A patch of protein surface that mixes acidic side chains with greasy ones poses a double problem: a binder must cover the hydrocarbon without stranding the charges beside it away from water. The largely helical site considered here, on an HPt domain-containing protein from Piscirickettsiaceae, was such a patch, and the binder was a nanobody. All structures and effects on binding were computed, not measured.

Target sequence: MSDPVNTENLSQLKTLIGEDLKDILQTFLEIAPETLNGIKVAIIEEDASALRHQAHTLKGSSANIGATTLPALCLALENKGKEGITQGQEILLKQVEDETDKVIRFLQHSINHFSQL

Starting nanobody: EVQLVESGGGLVQPGGSLRLSCAASGFTFSDYALSWVRQAPGKGLEWIGRINDDDSTSYNPSLKSLVTISRDNSKNTLYLQMNSLRAEDTATYYCARLQITVDLGFGIGLIFKFYWGQGTTVTVSS

Modelled complex:
């Protein structure tokens, strides 16, 4: 199983921007749960436009920090929103939830062990 | 318009010292963390260190003993003091400011951008 975030990418970014990387990672940790909740709310409210926008937001945010699997899962939900589909997505939503949690845990560990990154 | 202008570079002998300056405008200087980064000829960028809005500092561990970052908020100026310079410290030195933008309402999400100066060149040579 590959890591949920590209560790080589994080290390290269640390070399370029040092401690500023911590600020970027902390910001992701603040917004990712909120964005995931937005996806869930959009599905409950049957709001395909909101689903598209929230999935796009999580896709872009996760791609910017080098997540490996999460952007593709978010793209799949975004495409459902583009198609006007909000229902029947329980498996895909669970995959997005689980992968978001993996990314969050990995990044928290990376922040806590930043000198070793 | 955010502007960062580095100065103070030049030719210096091995073992020498040099202080670089970065004049900032177009933003509230004291509200932002500011960084120094360098690029040796033919090499990639290397982070030197950062000073936070509370004036705490952090440094690249490999450079920590050689550099000191400070700033003067009344002059909107960031400084890099370098000591015991060696040929390997020959580089173009840049100051930088990170901007993180979060927009959850319009689907932009997390993005980040760096503002860079033009750089000032330091040559360490006998």
């Amino acid at each position: 199983m590959s890591d949920p975030v590209n560790t080589e990418n994080l290390s290269q970014l640390k070399t370029l921007i040092g401690e500023d990387l911590k600020d970027i990672l902390q910001t992701f940790l603040e917004i990712a749960p909120e964005t995931l909740n937005g996806i869930k709310v959009a599905i409950i409210e049957e709001d395909a436009s909101a689903l598209r926008h929230q999935a796009h937001t999580l896709k872009g945010s996760s791609a910017n920090i080098g997540a490996t699997t999460l952007p593709a899962l978010c793209l799949a939900l975004e495409n459902k929103g583009k198609e006007g589909i909000t229902q029947g997505q329980e498996i895909l939503l669970k995959q997005v939830e689980d992968e978001t949690d993996k990314v969050i845990r990995f990044l928290q560990h990376s922040i806590n062990h930043f000198s070793q990154l | 318009e955010v502007q960062l202008v580095e100065s103070g570079g030049g030719l210096v002998q091995p073992g020498g010292s040099l202080r670089l300056s970065c004049a900032a405008s177009g933003f509230t200087f004291s509200d932002y963390a500011l960084s120094w980064v360098r690029q040796a000829p033919g090499k990639g960028l290397e982070w030197i260190g950062r000073i936070n809005d509370d004036d705490s500092t952090s440094y690249n561990p490999s450079l920590k003993s050689l550099v000191t970052i400070s700033r003067d908020n009344s002059k909107n100026t960031l400084y890099l003091q370098m000591n015991s310079l060696r040929a390997e410290d020959t580089a173009t030195y840049y100051c930088a400011r990170l901007q993180i933008t979060v927009d959850l309402g319009f689907g932009i999400g997390l993005i980040f951008k760096f503002y860079w100066g033009q750089g000032t060149t330091v040559t360490v040579s006998s």

Numbering runs sequentially along each chain, not by an antibody scheme. In the starting model, the nanobody's framework, CDR1 and CDR2 met the target between Thr15 and Asp23, while CDR3 reached across the helices bearing target Ile24 and Ser61. Each variant was compared with the baseline, the best design up to that point.

The first mutation, F114M, replaced a CDR3 phenylalanine that lay against target Ile17 and Asp20. It came out ahead in the prediction and became the baseline. Met114 kept the contact with Ile17 but not Asp20, and binder Phe112 now reached target Asn64. A slimmer, flexible side chain may have fitted better beside the carboxylate.

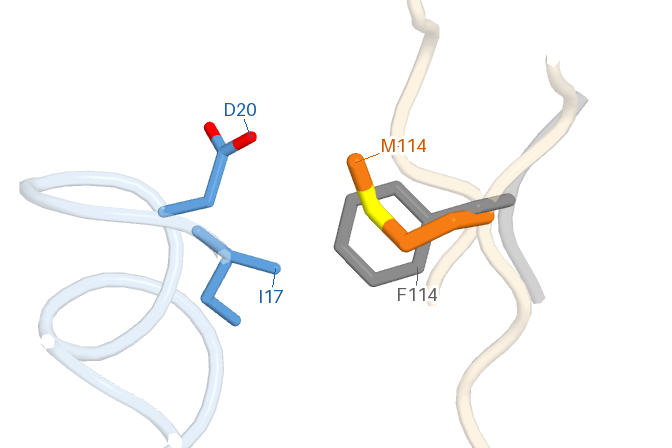
F114M beside target Ile17 and Asp20, with the old side chain in gray, the new one in orange and target residues in blue. Throughout, dashed lines are the polar contacts of just the one model drawn; a bond that most other predictions lack is treated as absent in the text.

L98H and V102Y altered two CDR3 residues: Leu98, which touched target Asp20 and Ile24, and Val102, which rested on target Ile31. Computed binding went down sharply. No reliable pose emerged, so contacts could not explain the loss.

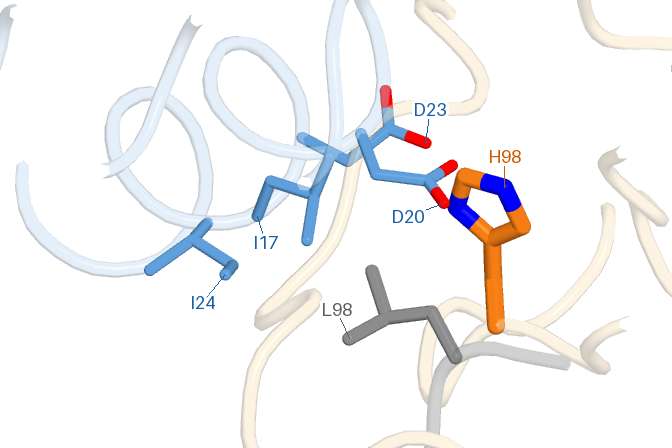
L98H, laid onto the earlier design's pose, near target Ile17, Asp20, Asp23 and Ile24.

L98K put a lysine in place of the same leucine, while L104K changed a CDR3 residue that only grazed target Glu34, Thr35 and Thr57. The pair scored far below the baseline, and its placement was uncertain. Despite the acids nearby, burying a charge against target Ile24 may have been costly.

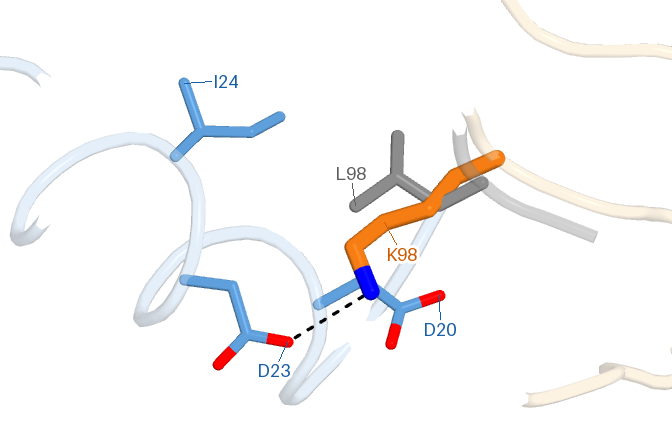
L98K with target Asp20, Asp23 and Ile24.

On its own, L98Y exchanged the leucine over target Asp20 and Ile24 for an aromatic residue. This was predicted to be very harmful. The complex could not be modelled with confidence, but one plausible reading was that the ring did not fit the space leucine had filled.

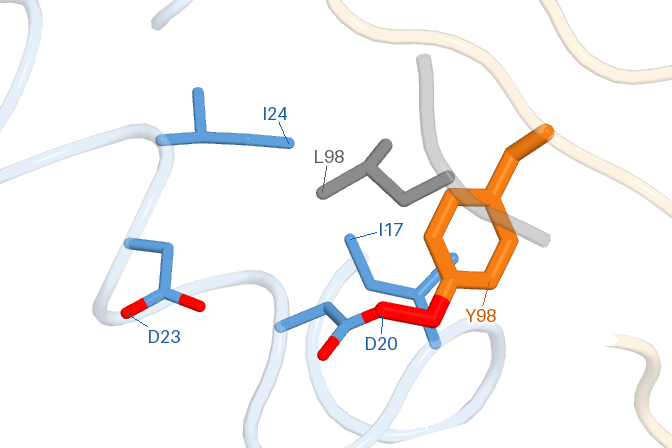
L98Y among target Ile17, Asp20, Asp23 and Ile24.

The next variant combined S35P and I100R. In CDR1, Ser35 had hydrogen-bonded to target Asp20, and in CDR3, Ile100 had lain along target Asp23, Ile24 and Thr27. The variant fell far behind in the prediction and had no dependable pose. Proline lacks serine's hydroxyl and arginine brings charge to a nonpolar contact, so either could have been responsible.

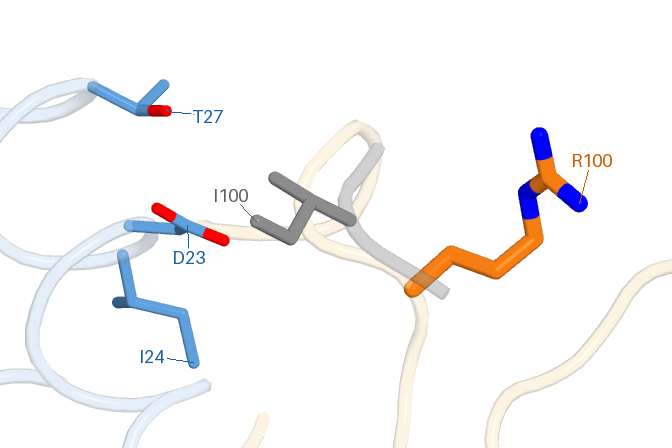
I100R beside target Asp23, Ile24 and Thr27.

I111T and F112Y changed neighbours in CDR3. Ile111 had only brushed target Asn64, whereas Phe112 had pressed against both Ile24 and Asn64. Computed binding went up, and both mutations were carried forward. Thr111 remained peripheral, while Tyr112 stayed on Ile24 and hydrogen-bonded to the backbone of Asn64. The tyrosine hydroxyl offered a likely explanation, although neither mutation was tested alone.

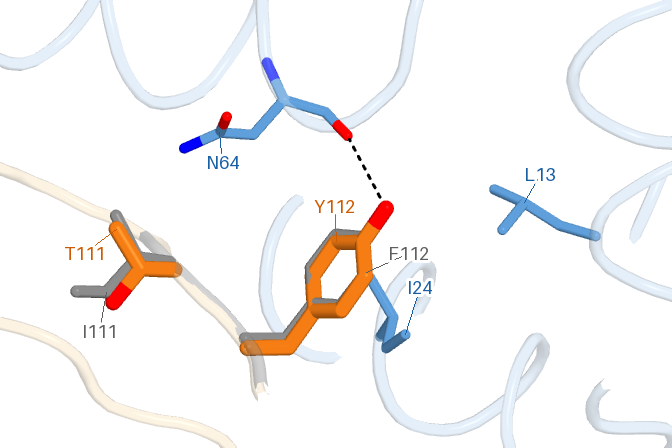
F112Y and I111T with target Leu13, Ile24 and Asn64.

I100Y enlarged the isoleucine spanning target Asp23, Ile24 and Thr27, and G105A added a methyl group to a CDR3 glycine at the edge of target His53. Together they scored well below the new baseline. Tyr100 retained only Ile24, and Ala105 still hardly met the target. Binder Leu110 lost target Thr27, though binder Tyr112 gained target Leu13. The bulky ring may have unsettled the loop's fit along the helix.

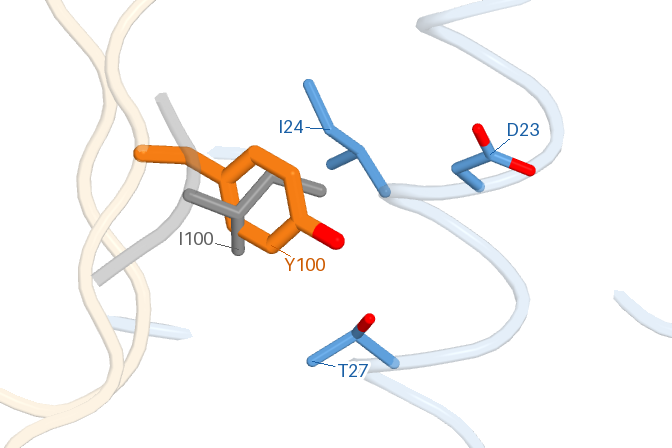
I100Y near target Asp23, Ile24 and Thr27.

V102E placed an acid where valine had touched target Ile31. The predicted harm was large. Glu102 reached both Thr27 and Ile31 on the target, but it also sat close to target Glu30, suggesting that repulsion outweighed the added contact.

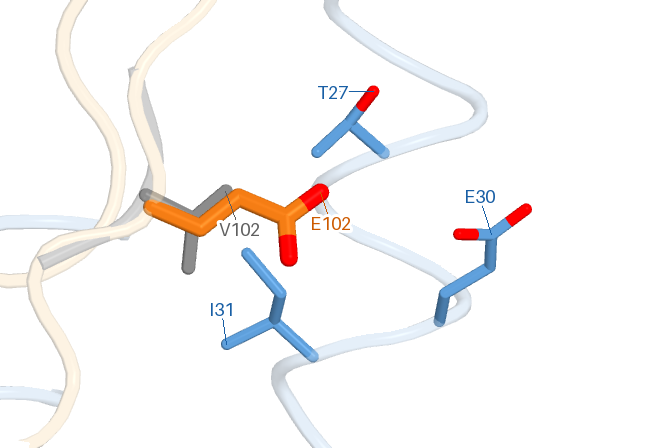
V102E with target Thr27, Glu30 and Ile31.

R50E was paired with Y112V. Arg50, in CDR2, had leaned on target Glu19 and Asp20 and formed salt bridges with Asp20 and Asp23, while binder Tyr112 had engaged target Ile24 and the Asn64 backbone. Computed binding dropped steeply, leaving no trustworthy pose. A negative charge facing three acids was probably unfavorable, and valine could supply neither the tyrosine's reach nor its hydroxyl.

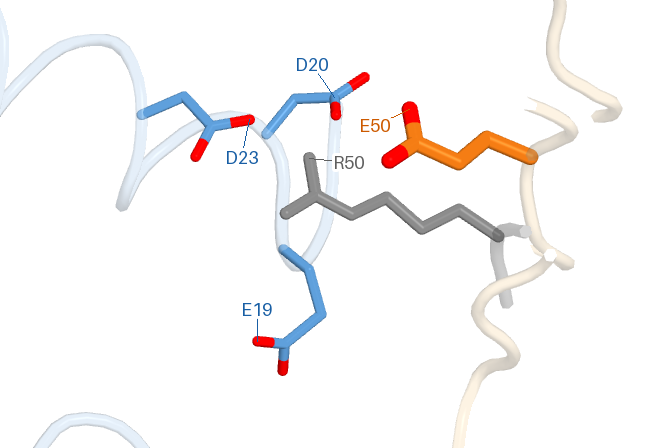
R50E facing target Glu19, Asp20 and Asp23.

V102I and G109A each added a single carbon to CDR3, one at the valine on target Ile31 and the other at a glycine skimming target Thr57 and Ser61. This variant came out far behind in the prediction. Ile102 touched target Thr27 and Ile31, and Ala109 met target Thr57, Gly60 and Ser61, but a backbone hydrogen bond from binder Leu104 to target His53 disappeared. The extra bulk may have nudged the loop out of position even as it added contacts.

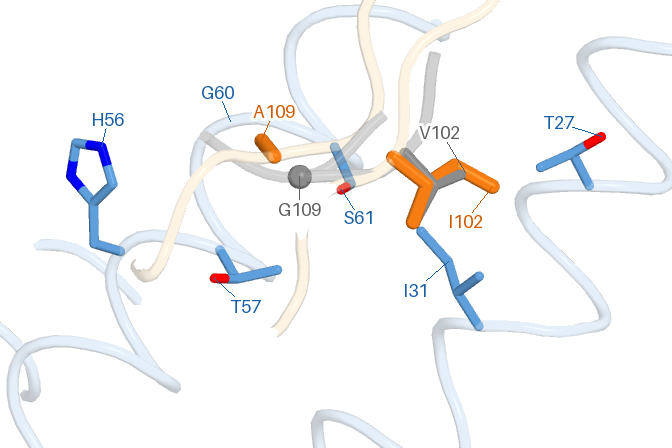
G109A and V102I with target Thr27, Ile31, Thr57, Gly60 and Ser61.

L98H was then made alone, again replacing the leucine against target Asp20 and Ile24. It scored far below the baseline and gave no convincing pose. Histidine was thus damaging in the model even without V102Y, perhaps because a polar ring was a poor substitute for an aliphatic chain.

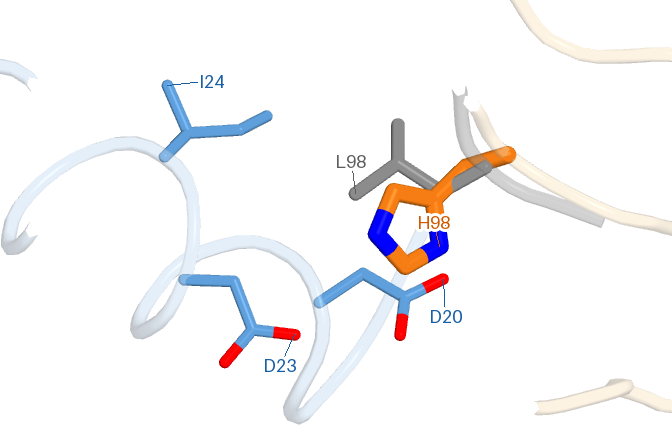
L98H beside target Asp20, Asp23 and Ile24.

I100P and Y112M replaced two residues that shared target Ile24, the isoleucine also touching Asp23 and Thr27 and the tyrosine bonding to Asn64. The combination was predicted to be strongly harmful, and its binding geometry was unresolved. Proline may have distorted CDR3, while methionine had no hydroxyl to offer the target backbone.

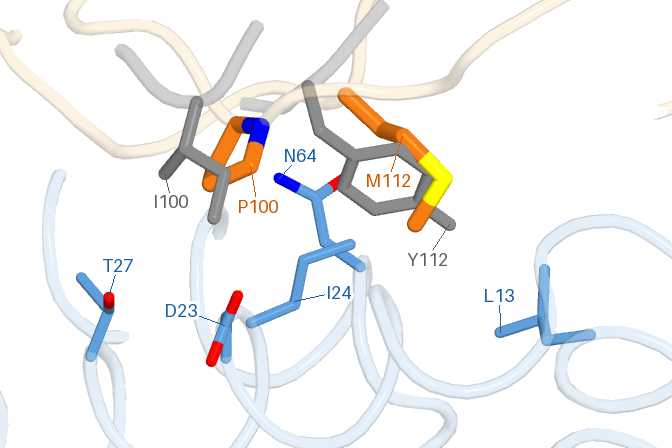
Y112M and I100P with target Leu13, Asp23, Ile24, Thr27 and Asn64.

G107D and G109Y gave side chains to two CDR3 glycines, the first lightly touching target His53, His56 and Thr57, the second Thr57 and Ser61. Computed binding fell a long way. With no reliable structure to inspect, crowding or lost backbone freedom could only be suspected.

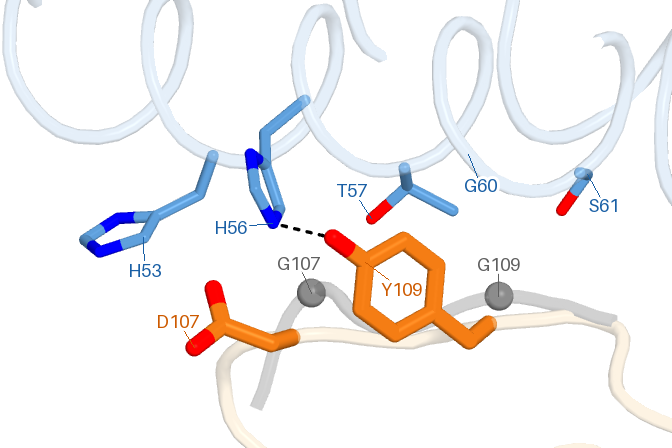
G109Y and G107D near target His53, His56, Thr57, Gly60 and Ser61.

R50H removed the arginine that bridged target Asp20 and Asp23, while L98R introduced one in place of the leucine on Asp20 and Ile24. The variant trailed the baseline by a wide margin in the prediction and could not be placed with confidence. Histidine, shorter and mostly neutral, was unlikely to preserve the salt bridges, and arginine probably suited the leucine's niche no better than the other replacements had.

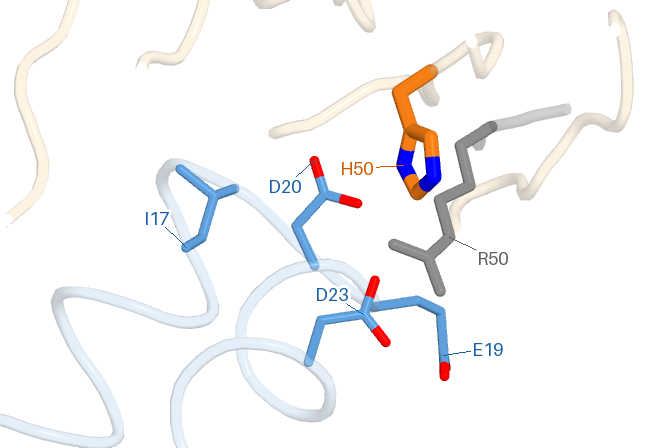
R50H with target Ile17, Glu19, Asp20 and Asp23.

G105E and F106R put opposite charges on adjacent CDR3 residues, both previously in only glancing contact with target His53. The pair scored above the baseline and was kept. Glu105 made a backbone hydrogen bond to His53, while Arg106 stayed at the margin. Polar side chains may have suited this edge of the interface or steadied the loop, but their separate contributions were unknown.

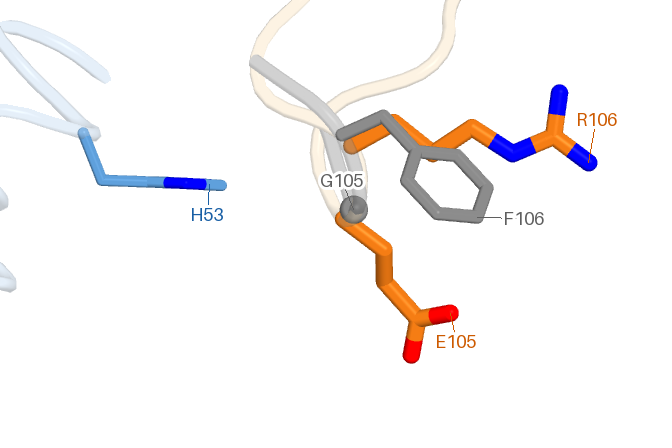
G105E and F106R beside target His53.

The best design overall carried G105E, F106R, I111T, F112Y and F114M. Its interface was modelled with confidence, and its predicted binding was far better than that of the starting nanobody.

Final nanobody: EVQLVESGGGLVQPGGSLRLSCAASGFTFSDYALSWVRQAPGKGLEWIGRINDDDSTSYNPSLKSLVTISRDNSKNTLYLQMNSLRAEDTATYYCARLQITVDLERGIGLTYKMYWGQGTTVTVSS

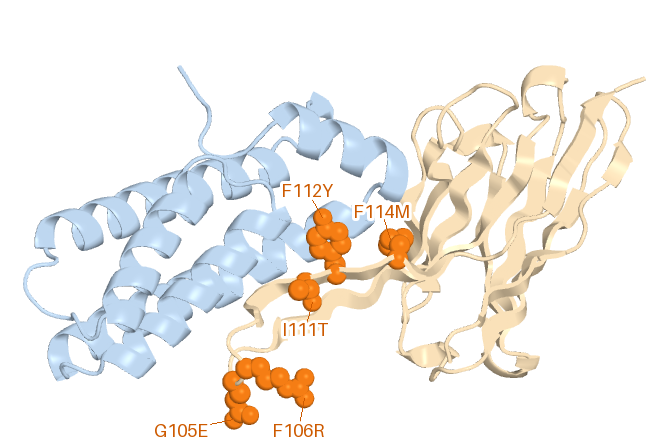
The final complex, with the target in pale blue, the binder in pale orange and side chains that differ from the start as orange spheres.

Taken together, the predictions favored a binder that met the target's acids with polar partners and its nonpolar surface with aliphatic ones. Binder Arg50 paired with target Asp20 and Asp23, supported by binder Ser35, while framework Leu45, Trp47 and Trp116 held the target from Thr15 to Glu19. In CDR3, Leu98, Ile100, Val102 and Leu110 covered the helix face bearing target Ile24 and Ile31. Methionine was preferred to phenylalanine at binder position 114. Tyrosine at 112 and polar residues at the peripheral positions 105, 106 and 111 were favored too, though only as members of pairs.

The clearest things to avoid were histidine or tyrosine at binder position 98 and an acid at 102, near target Glu30. On the less direct evidence of paired mutations, the predictions also disfavored a positive charge at 98, replacing Ser35, Arg50 or Ile100, removing the ring at 112, and adding side chains to binder Gly107 or Gly109.